# Binding the tyrosine and acidic loops of an XRE family regulator

A tyrosine stands out at this site, sitting on a strand just after an aspartate-rich turn and beside a patch of leucines. It belongs to the target, an XRE family transcriptional regulator from Lactobacillales.

Target sequence: MEFKDIIKHLRKKNQMTQEDLAKALNISKTTVSSWERGANYPTMDRVILLADYFRVSMNTFFEQVPNSEDTLLLPVLGPILCSSSITAKENICEYRETLKASLPSGNLFYIKVKDDAMAPKIPKGGFVLVKEQSTVKNGDIAAVLLKDTKEVTLKRVRKLDDYILLETVNEEYAPYLINEHNPAQMIGKAVKLEVDL

The 76-residue starting minibinder: MENELPVIVRFPNGTEFEATESSLIQLIKIFEKYVKKKKDENAEEQLKILKKGFEEYKKKRREREERERRERRRRR

In silico complex, binder last:
Amino acid sequence: MEFKDIIKHLRKKNQMTQEDLAKALNISKTTVSSWERGANYPTMDRVILLADYFRVSMNTFFEQVPNSEDTLLLPVLGPILCSSSITAKENICEYRETLKASLPSGNLFYIKVKDDAMAPKIPKGGFVLVKEQSTVKNGDIAAVLLKDTKEVTLKRVRKLDDYILLETVNEEYAPYLINEHNPAQMIGKAVKLEVDL
Amino acid sequence: MENELPVIVRFPNGTEFEATESSLIQLIKIFEKYVKKKKDENAEEQLKILKKGFEEYKKKRREREERERRERRRRR
Repeated sequence: MEFKDIIKHLRKKNQMTQEDLAKALNISKTTVSSWERGANYPTMDRVILLADYFRVSMNTFFEQVPNSEDTLLLPVLGPILCSSSITAKENICEYRETLKASLPSGNLFYIKVKDDAMAPKIPKGGFVLVKEQSTVKNGDIAAVLLKDTKEVTLKRVRKLDDYILLETVNEEYAPYLINEHNPAQMIGKAVKLEVDL
Repeated sequence: MENELPVIVRFPNGTEFEATESSLIQLIKIFEKYVKKKKDENAEEQLKILKKGFEEYKKKRREREERERRERRRRR
């Protein structure tokens, strides 16, 4: 099922016009229309916004592929996107076979680690299993959307009163204090690291 | 508490965040350590905002303490 069909289905299921959806998401009707025609795909931040709005898993927008009685093919969210161009089709770079028995409950996806920001704890080239959730605890490693760059990345979360500070293990990377000038959104908790030797 | 004012940090768009003194000091130290090592405009901007909030807090704390000292003297 294509992304355009999923959006249209969810909108109609909720008895909304394209204008209603556009107003709810604070975007133009033309943008919604283009998605439903397949003329454009939403950026990752828009996929997360749609999932949140319709109260569905992000996996609703990504095709899941059953593999066998004992395994699933889980989506691997692909690379931290370049700043100037983002499409929904490029949000899944591959699928990874995973044993069902080893999986926690919930809506799950992988992130492929593309840099050394979380090294040595989480090495470049590793696959991190993420449980989709909107909040995490102090000290957790989370998958986050950095809204200015539209990057999906891993950060250690430090909660300090009203502040949320996103940190990396590698000190060569800048701390990221969540605020209106550094907007970010939690998309899930990192629960498992897998490294192919 | 009367001797522990909240620390208010104001961001350029007018958004305000409330913190304890210890949390703000910790944030300032984290950002200072990073900007000492690397040139990063966003990190320097965030540090500037945090320091401004802390200086405003210290000013308000001094003003409150001075007012309380004057009030105690009058009661005597």

All structures and binding changes described here are a computational model's predictions, not experimental observations. Each design is compared with the parent sequence, meaning the best one so far.

## The leucine patch and the turn beside Y163

The first design, Q26A/L50I, changes both binder helices. Q26 grazes target R158 and L160, while L50 rests against target L177. Predicted binding is weaker. The model finds no reliable pose, so contacts cannot explain the loss or assign it to either substitution.

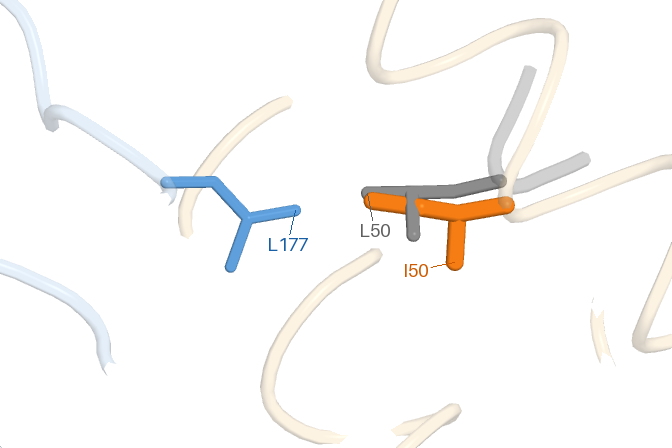
L50I near target L177, with the old side chain in gray, the new one in orange and the target in blue. In every panel, a dashed line is a polar contact in that particular model; the text follows the consensus of the predictions, so the two can differ.

F17M/K37R replaces a strand 2 phenylalanine lying against target D162, Y163 and N179, and a helix 1 lysine that just reaches target E171. The pair is predicted to be advantageous and becomes the parent sequence. M17 keeps the Y163 contact, while R37 hydrogen bonds to the E171 backbone and forms a salt bridge with target E172. Arginine plausibly suits this acidic loop, though neither substitution is tested alone.

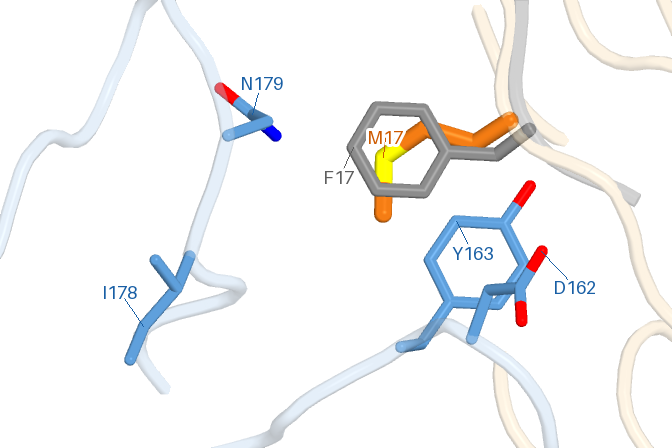
F17M with target D162, Y163, I178 and N179.

In E18V/S23E, the original E18 lies near the like charge of target D162, and S23 hydrogen bonds to target D161. The design is far inferior by the score. V18 makes a backbone hydrogen bond to target Y163. E23 bonds to the backbone of D161 and D162 but brings its carboxylate close to theirs, and binder T20 loses its backbone bond to D161. Repulsion may outweigh the new bonds.

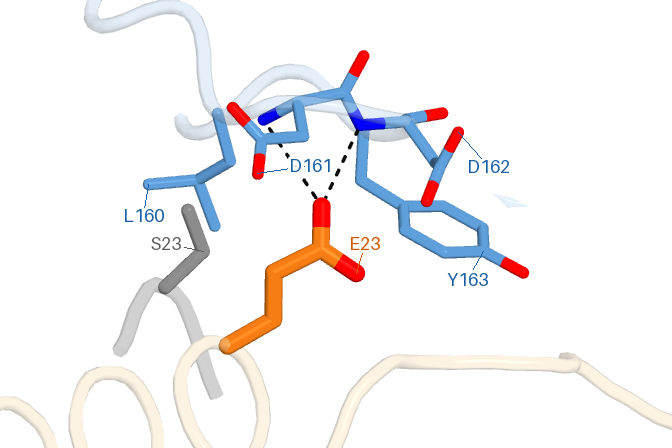
S23E with target L160, D161, D162 and Y163.

E18Q/A19R neutralizes that same binder glutamate and replaces an alanine touching target Y163. This design is less likely to bind, by the model. R19 lies along target D161 to Y163 and forms a salt bridge with D162, which Q18 only brushes. These contacts look favorable and do not explain the result.

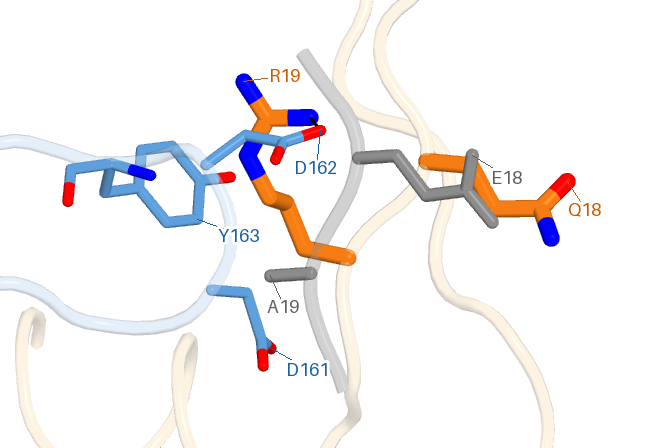
A19R and E18Q with target D161, D162 and Y163.

S23D alone exchanges the binder hydroxyl bonded to target D161 for a carboxylate. It is predicted to be severely damaging. No dependable pose emerges, but replacing a hydrogen bond donor with a negative charge beside an aspartate is a likely cause.

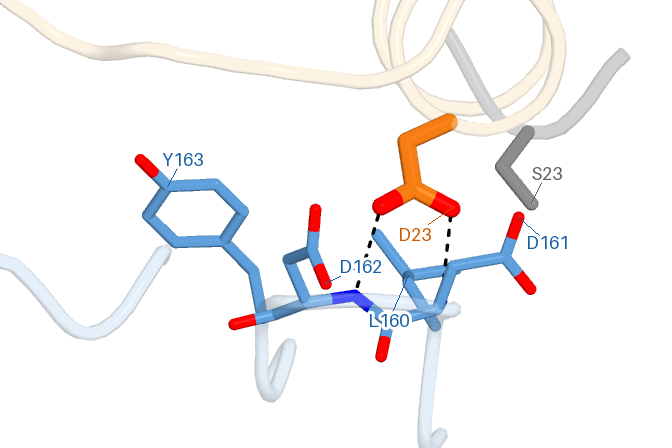
S23D with target L160, D161, D162 and Y163.

A19F puts an aromatic ring where the binder's alanine meets target Y163. Predicted binding is stronger, and F19 joins the parent sequence. The ring also lies against Y163, while binder E18 gains a backbone hydrogen bond to that tyrosine and M17 reaches target L177. The larger nonpolar side chain may settle strand 2 against the target's strand.

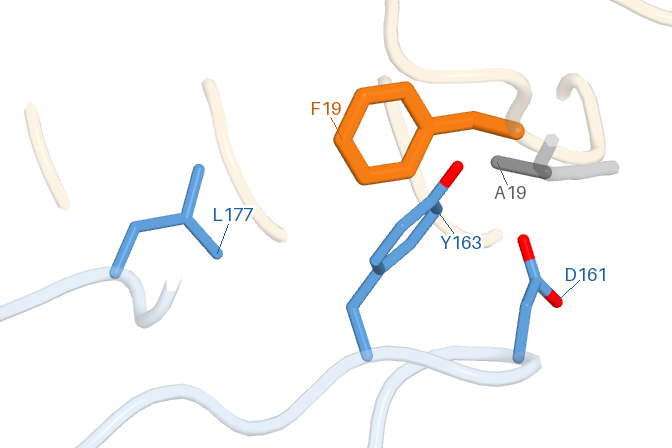
A19F with target D161, Y163 and L177.

## Helix 1 across the strands and the glutamate loop

I30M alters a binder isoleucine nestled against target R158, L165 and P175. The design is much less likely to bind, by the model. M30 keeps L165 and reaches target E167 but leaves R158 and P175. A compact, branched side chain seems to fill this spot better than a long, flexible one.

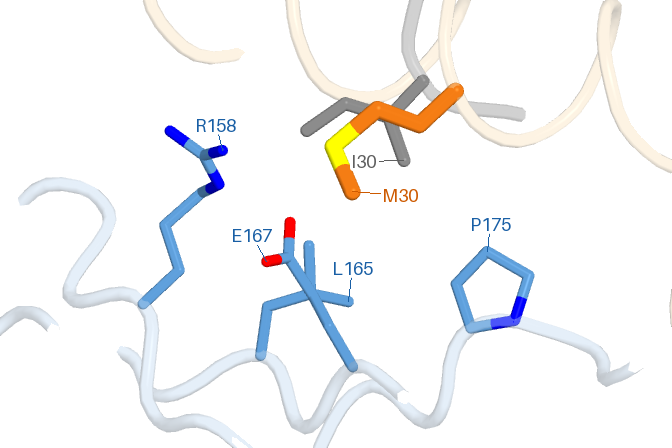
I30M with target R158, L165, E167 and P175.

Next comes R37Y/Q46N. In the current parent sequence, R37 forms a salt bridge with target E171, and Q46 lightly touches target N182. Predicted binding is much weaker. Y37 holds no lasting contact, N46 remains marginal, and binder E18 and T20 lose their backbone bonds to the target. Removing a positive charge from beside the acidic loop probably contributes, although the effects cannot be separated.

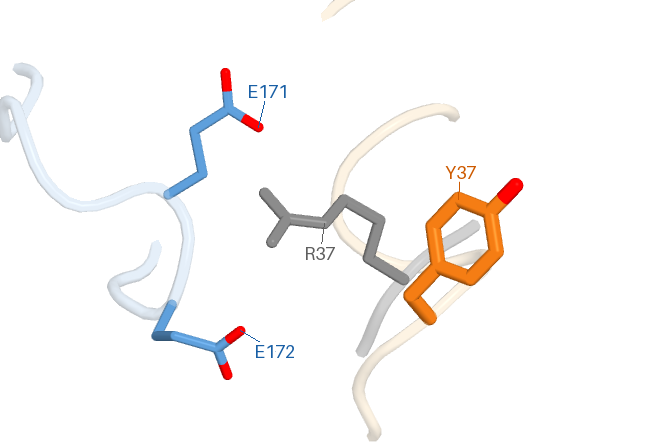
R37Y with target E171 and E172.

S23Y/K33H changes the serine that touches target L160 and bonds to D161, along with the lysine paired with target E171. It is far inferior by the score. The model cannot place this binder with confidence. Tyrosine may be too bulky for the turn, and a mostly neutral histidine would be a poor salt bridge partner.

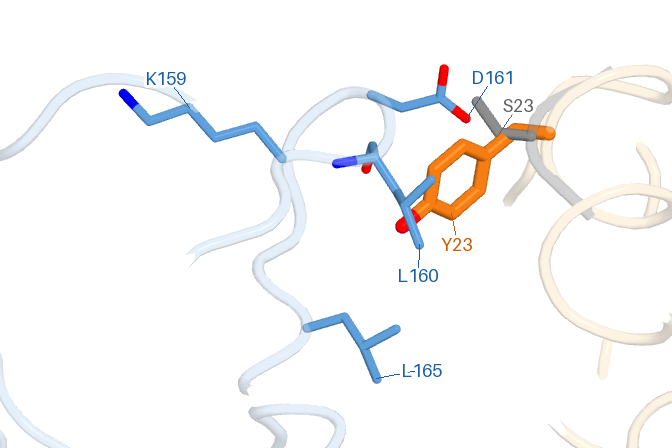
S23Y, laid onto the earlier design's pose, with target K159, L160, D161 and L165.

L27V/F31Y acts on the middle of helix 1, where L27 contacts target L160, L165 and L177, and F31 contacts target P175. The design is superior by the score, and both substitutions carry forward. V27 touches only L160, while Y31 lies against P175 and L177 and hydrogen bonds to their backbone. Binder Q26 and N42 gain hydrogen bonds to target R158 and N182, respectively, though R37 loses its E171 salt bridge. The smaller valine may make room for the tyrosine hydroxyl, but the credit belongs to the pair.

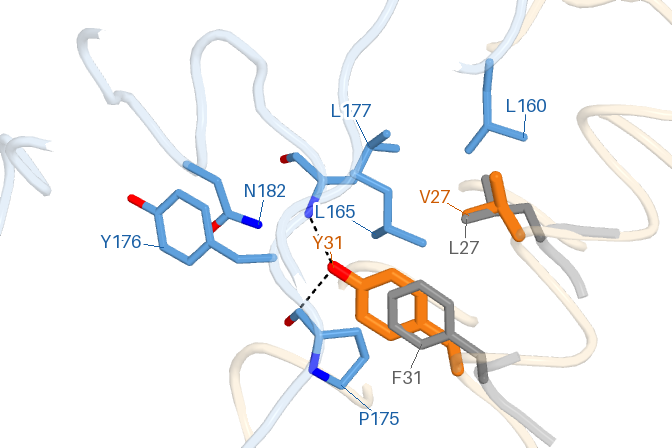
F31Y and L27V with target L160, L165, P175, Y176, L177 and N182.

## The start of helix 1 at D161

S23D/R70V changes the serine at target L160 and D161, plus a helix 2 arginine with no persistent target contact. The combination is predicted to be damaging. V70 also stays off the target. D23 keeps L160 and bonds to the D161 backbone, but sits near that residue's negative charge, and binder T20 loses its backbone bond. Repulsion is again a reasonable suspect.

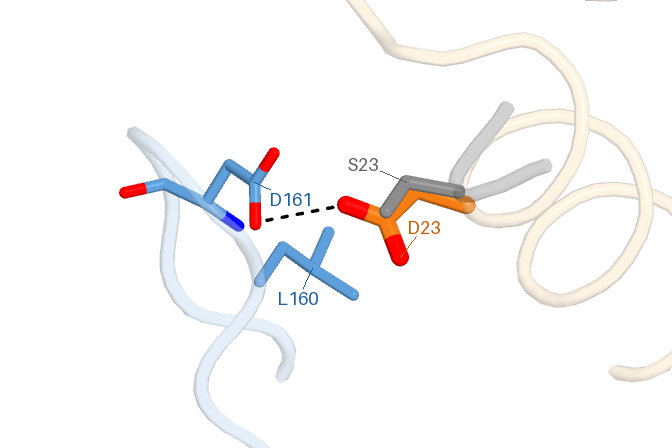
S23D, from S23D/R70V, with target L160 and D161.

S23D/K33R combines the same serine substitution with a change to the lysine that pairs with target E171. Predicted binding is weaker. D23 again lies near the charge of D161, and binder T20 loses its hold on that residue. R33 finds no stable partner, although binder R37 regains a salt bridge to E171. Disruption at the turn may account for the decline.

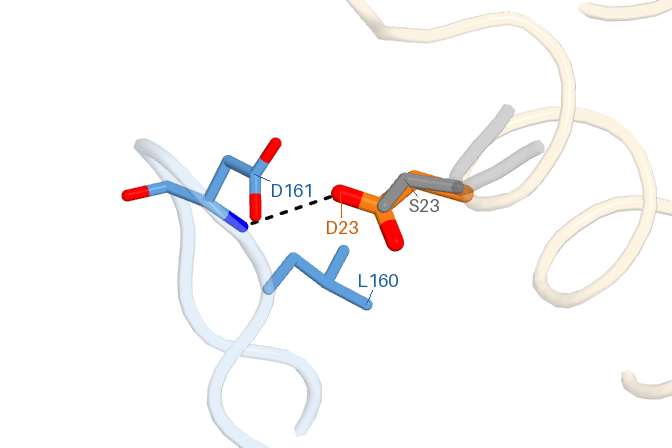
S23D, from S23D/K33R, with target L160 and D161.

S23D/K48R replaces that serine together with a helix 2 lysine that does not engage the target. The design is inferior by the score. R48 makes no lasting contact, D23 presses against target L160 and D161, and the T20 backbone bond disappears again. Together with the earlier S23D on its own, this pattern points to the aspartate as the likely liability.

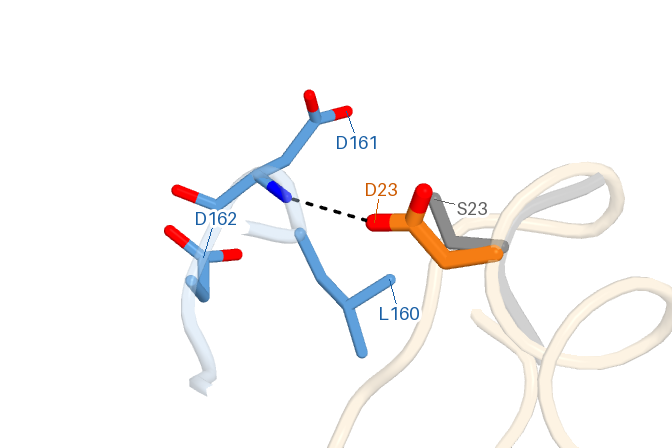
S23D, from S23D/K48R, with target L160, D161 and D162.

## Around L177 and the polar rim

F19K/L50R puts positive charges in place of the binder ring on target Y163 and the leucine that now skims target L177. It is much less likely to bind, by the model. There is no trustworthy pose to inspect, but these positions probably need nonpolar side chains despite the acidic residues nearby.

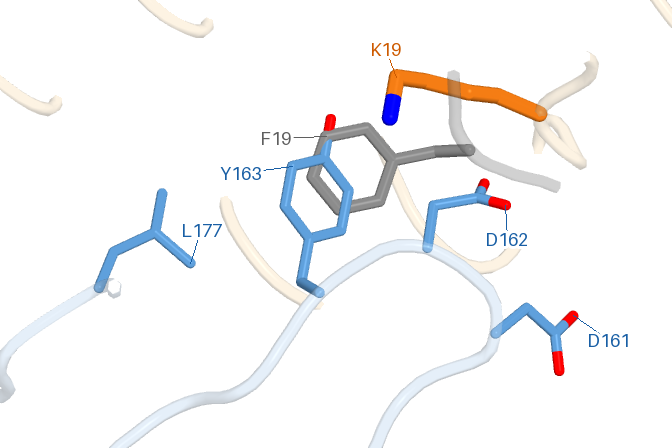
F19K with target D161, D162, Y163 and L177.

In F11Y/Y31L, the outgoing F11 lies against target N179 and H181, and Y31 bonds to the backbone of target P175 and L177. The pair is predicted to be highly damaging. Y11 keeps H181 and hydrogen bonds to N179, whereas L31 retains only its packing against P175. Losing the reach and hydroxyl of Y31 is a plausible cause, though F11Y could contribute.

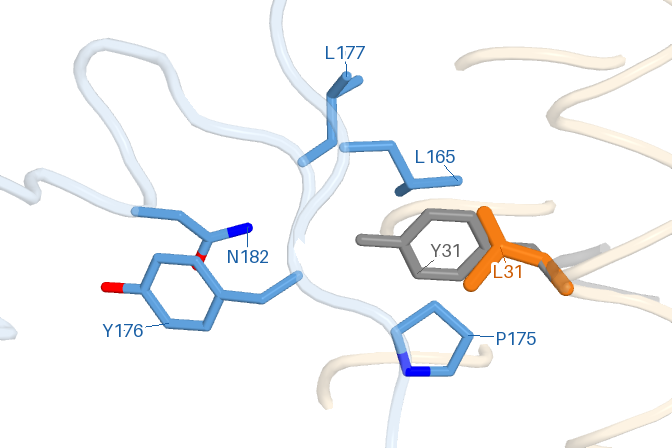
Y31L with target L165, P175, Y176, L177 and N182.

K33R by itself lengthens the binder side chain paired with target E171. It is predicted to be tolerated, with essentially no change, and the parent sequence keeps lysine. R33 makes the same salt bridge, suggesting that either positive residue can serve.

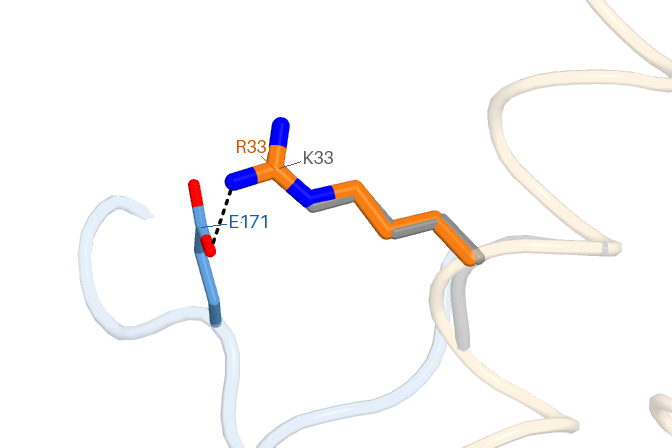
K33R with target E171.

L50M replaces the binder leucine at the fringe of target L177. Predicted binding is weaker. M50 makes similarly faint contact, but binder Y31 loses its hydrogen bond to the target P175 backbone. Position 50 may therefore matter indirectly, by supporting the tyrosine.

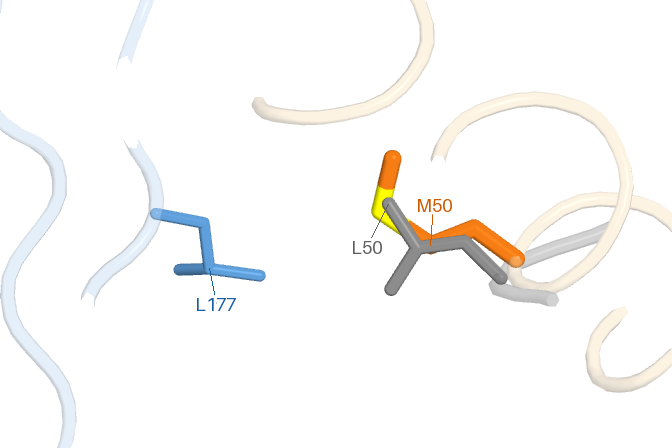
L50M with target L177.

## What the target wants

The best design overall carries F17M/A19F/L27V/F31Y/K37R. Its predicted binding is far stronger than that of the start, and its interface is modelled with confidence.

Final sequence: MENELPVIVRFPNGTEMEFTESSLIQVIKIYEKYVKRKKDENAEEQLKILKKGFEEYKKKRREREERERRERRRRR

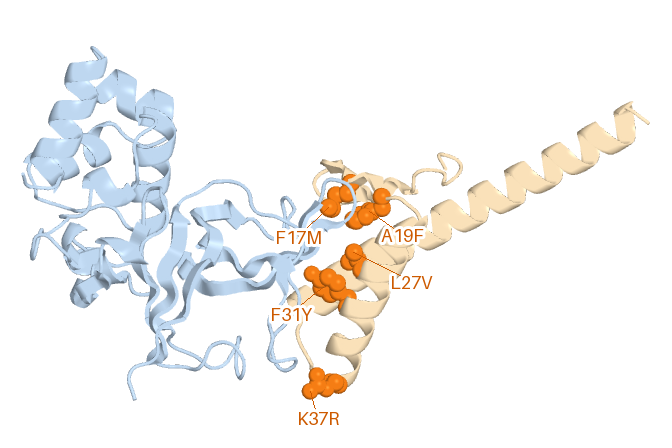
The final complex, with the target in pale blue, the binder in pale orange and side chains that differ from the start as orange spheres.

The predictions favor a nonpolar center. Binder M17 and F19 cover target Y163, V27 meets target L160, and branched I30 fits against target R158, L165 and P175. At binder position 31 they favor tyrosine, introduced together with V27, which both packs and hydrogen bonds to the target backbone.

The acidic edges call for different side chains. At target D161, the predictions favor the small, neutral hydroxyls of binder T20 and S23. At target E171 and E172, they favor positive charge, supplied by lysine or arginine at binder position 33, along with R37 and K38.

The modelled results argue against acidic or bulky residues at binder position 23 and methionine at 30. They also favor keeping L50, despite its slight contact with the target. With less certainty, because the substitutions come in pairs, they discourage positive charge at 19, leucine at 31 and loss of charge at 33 or 37.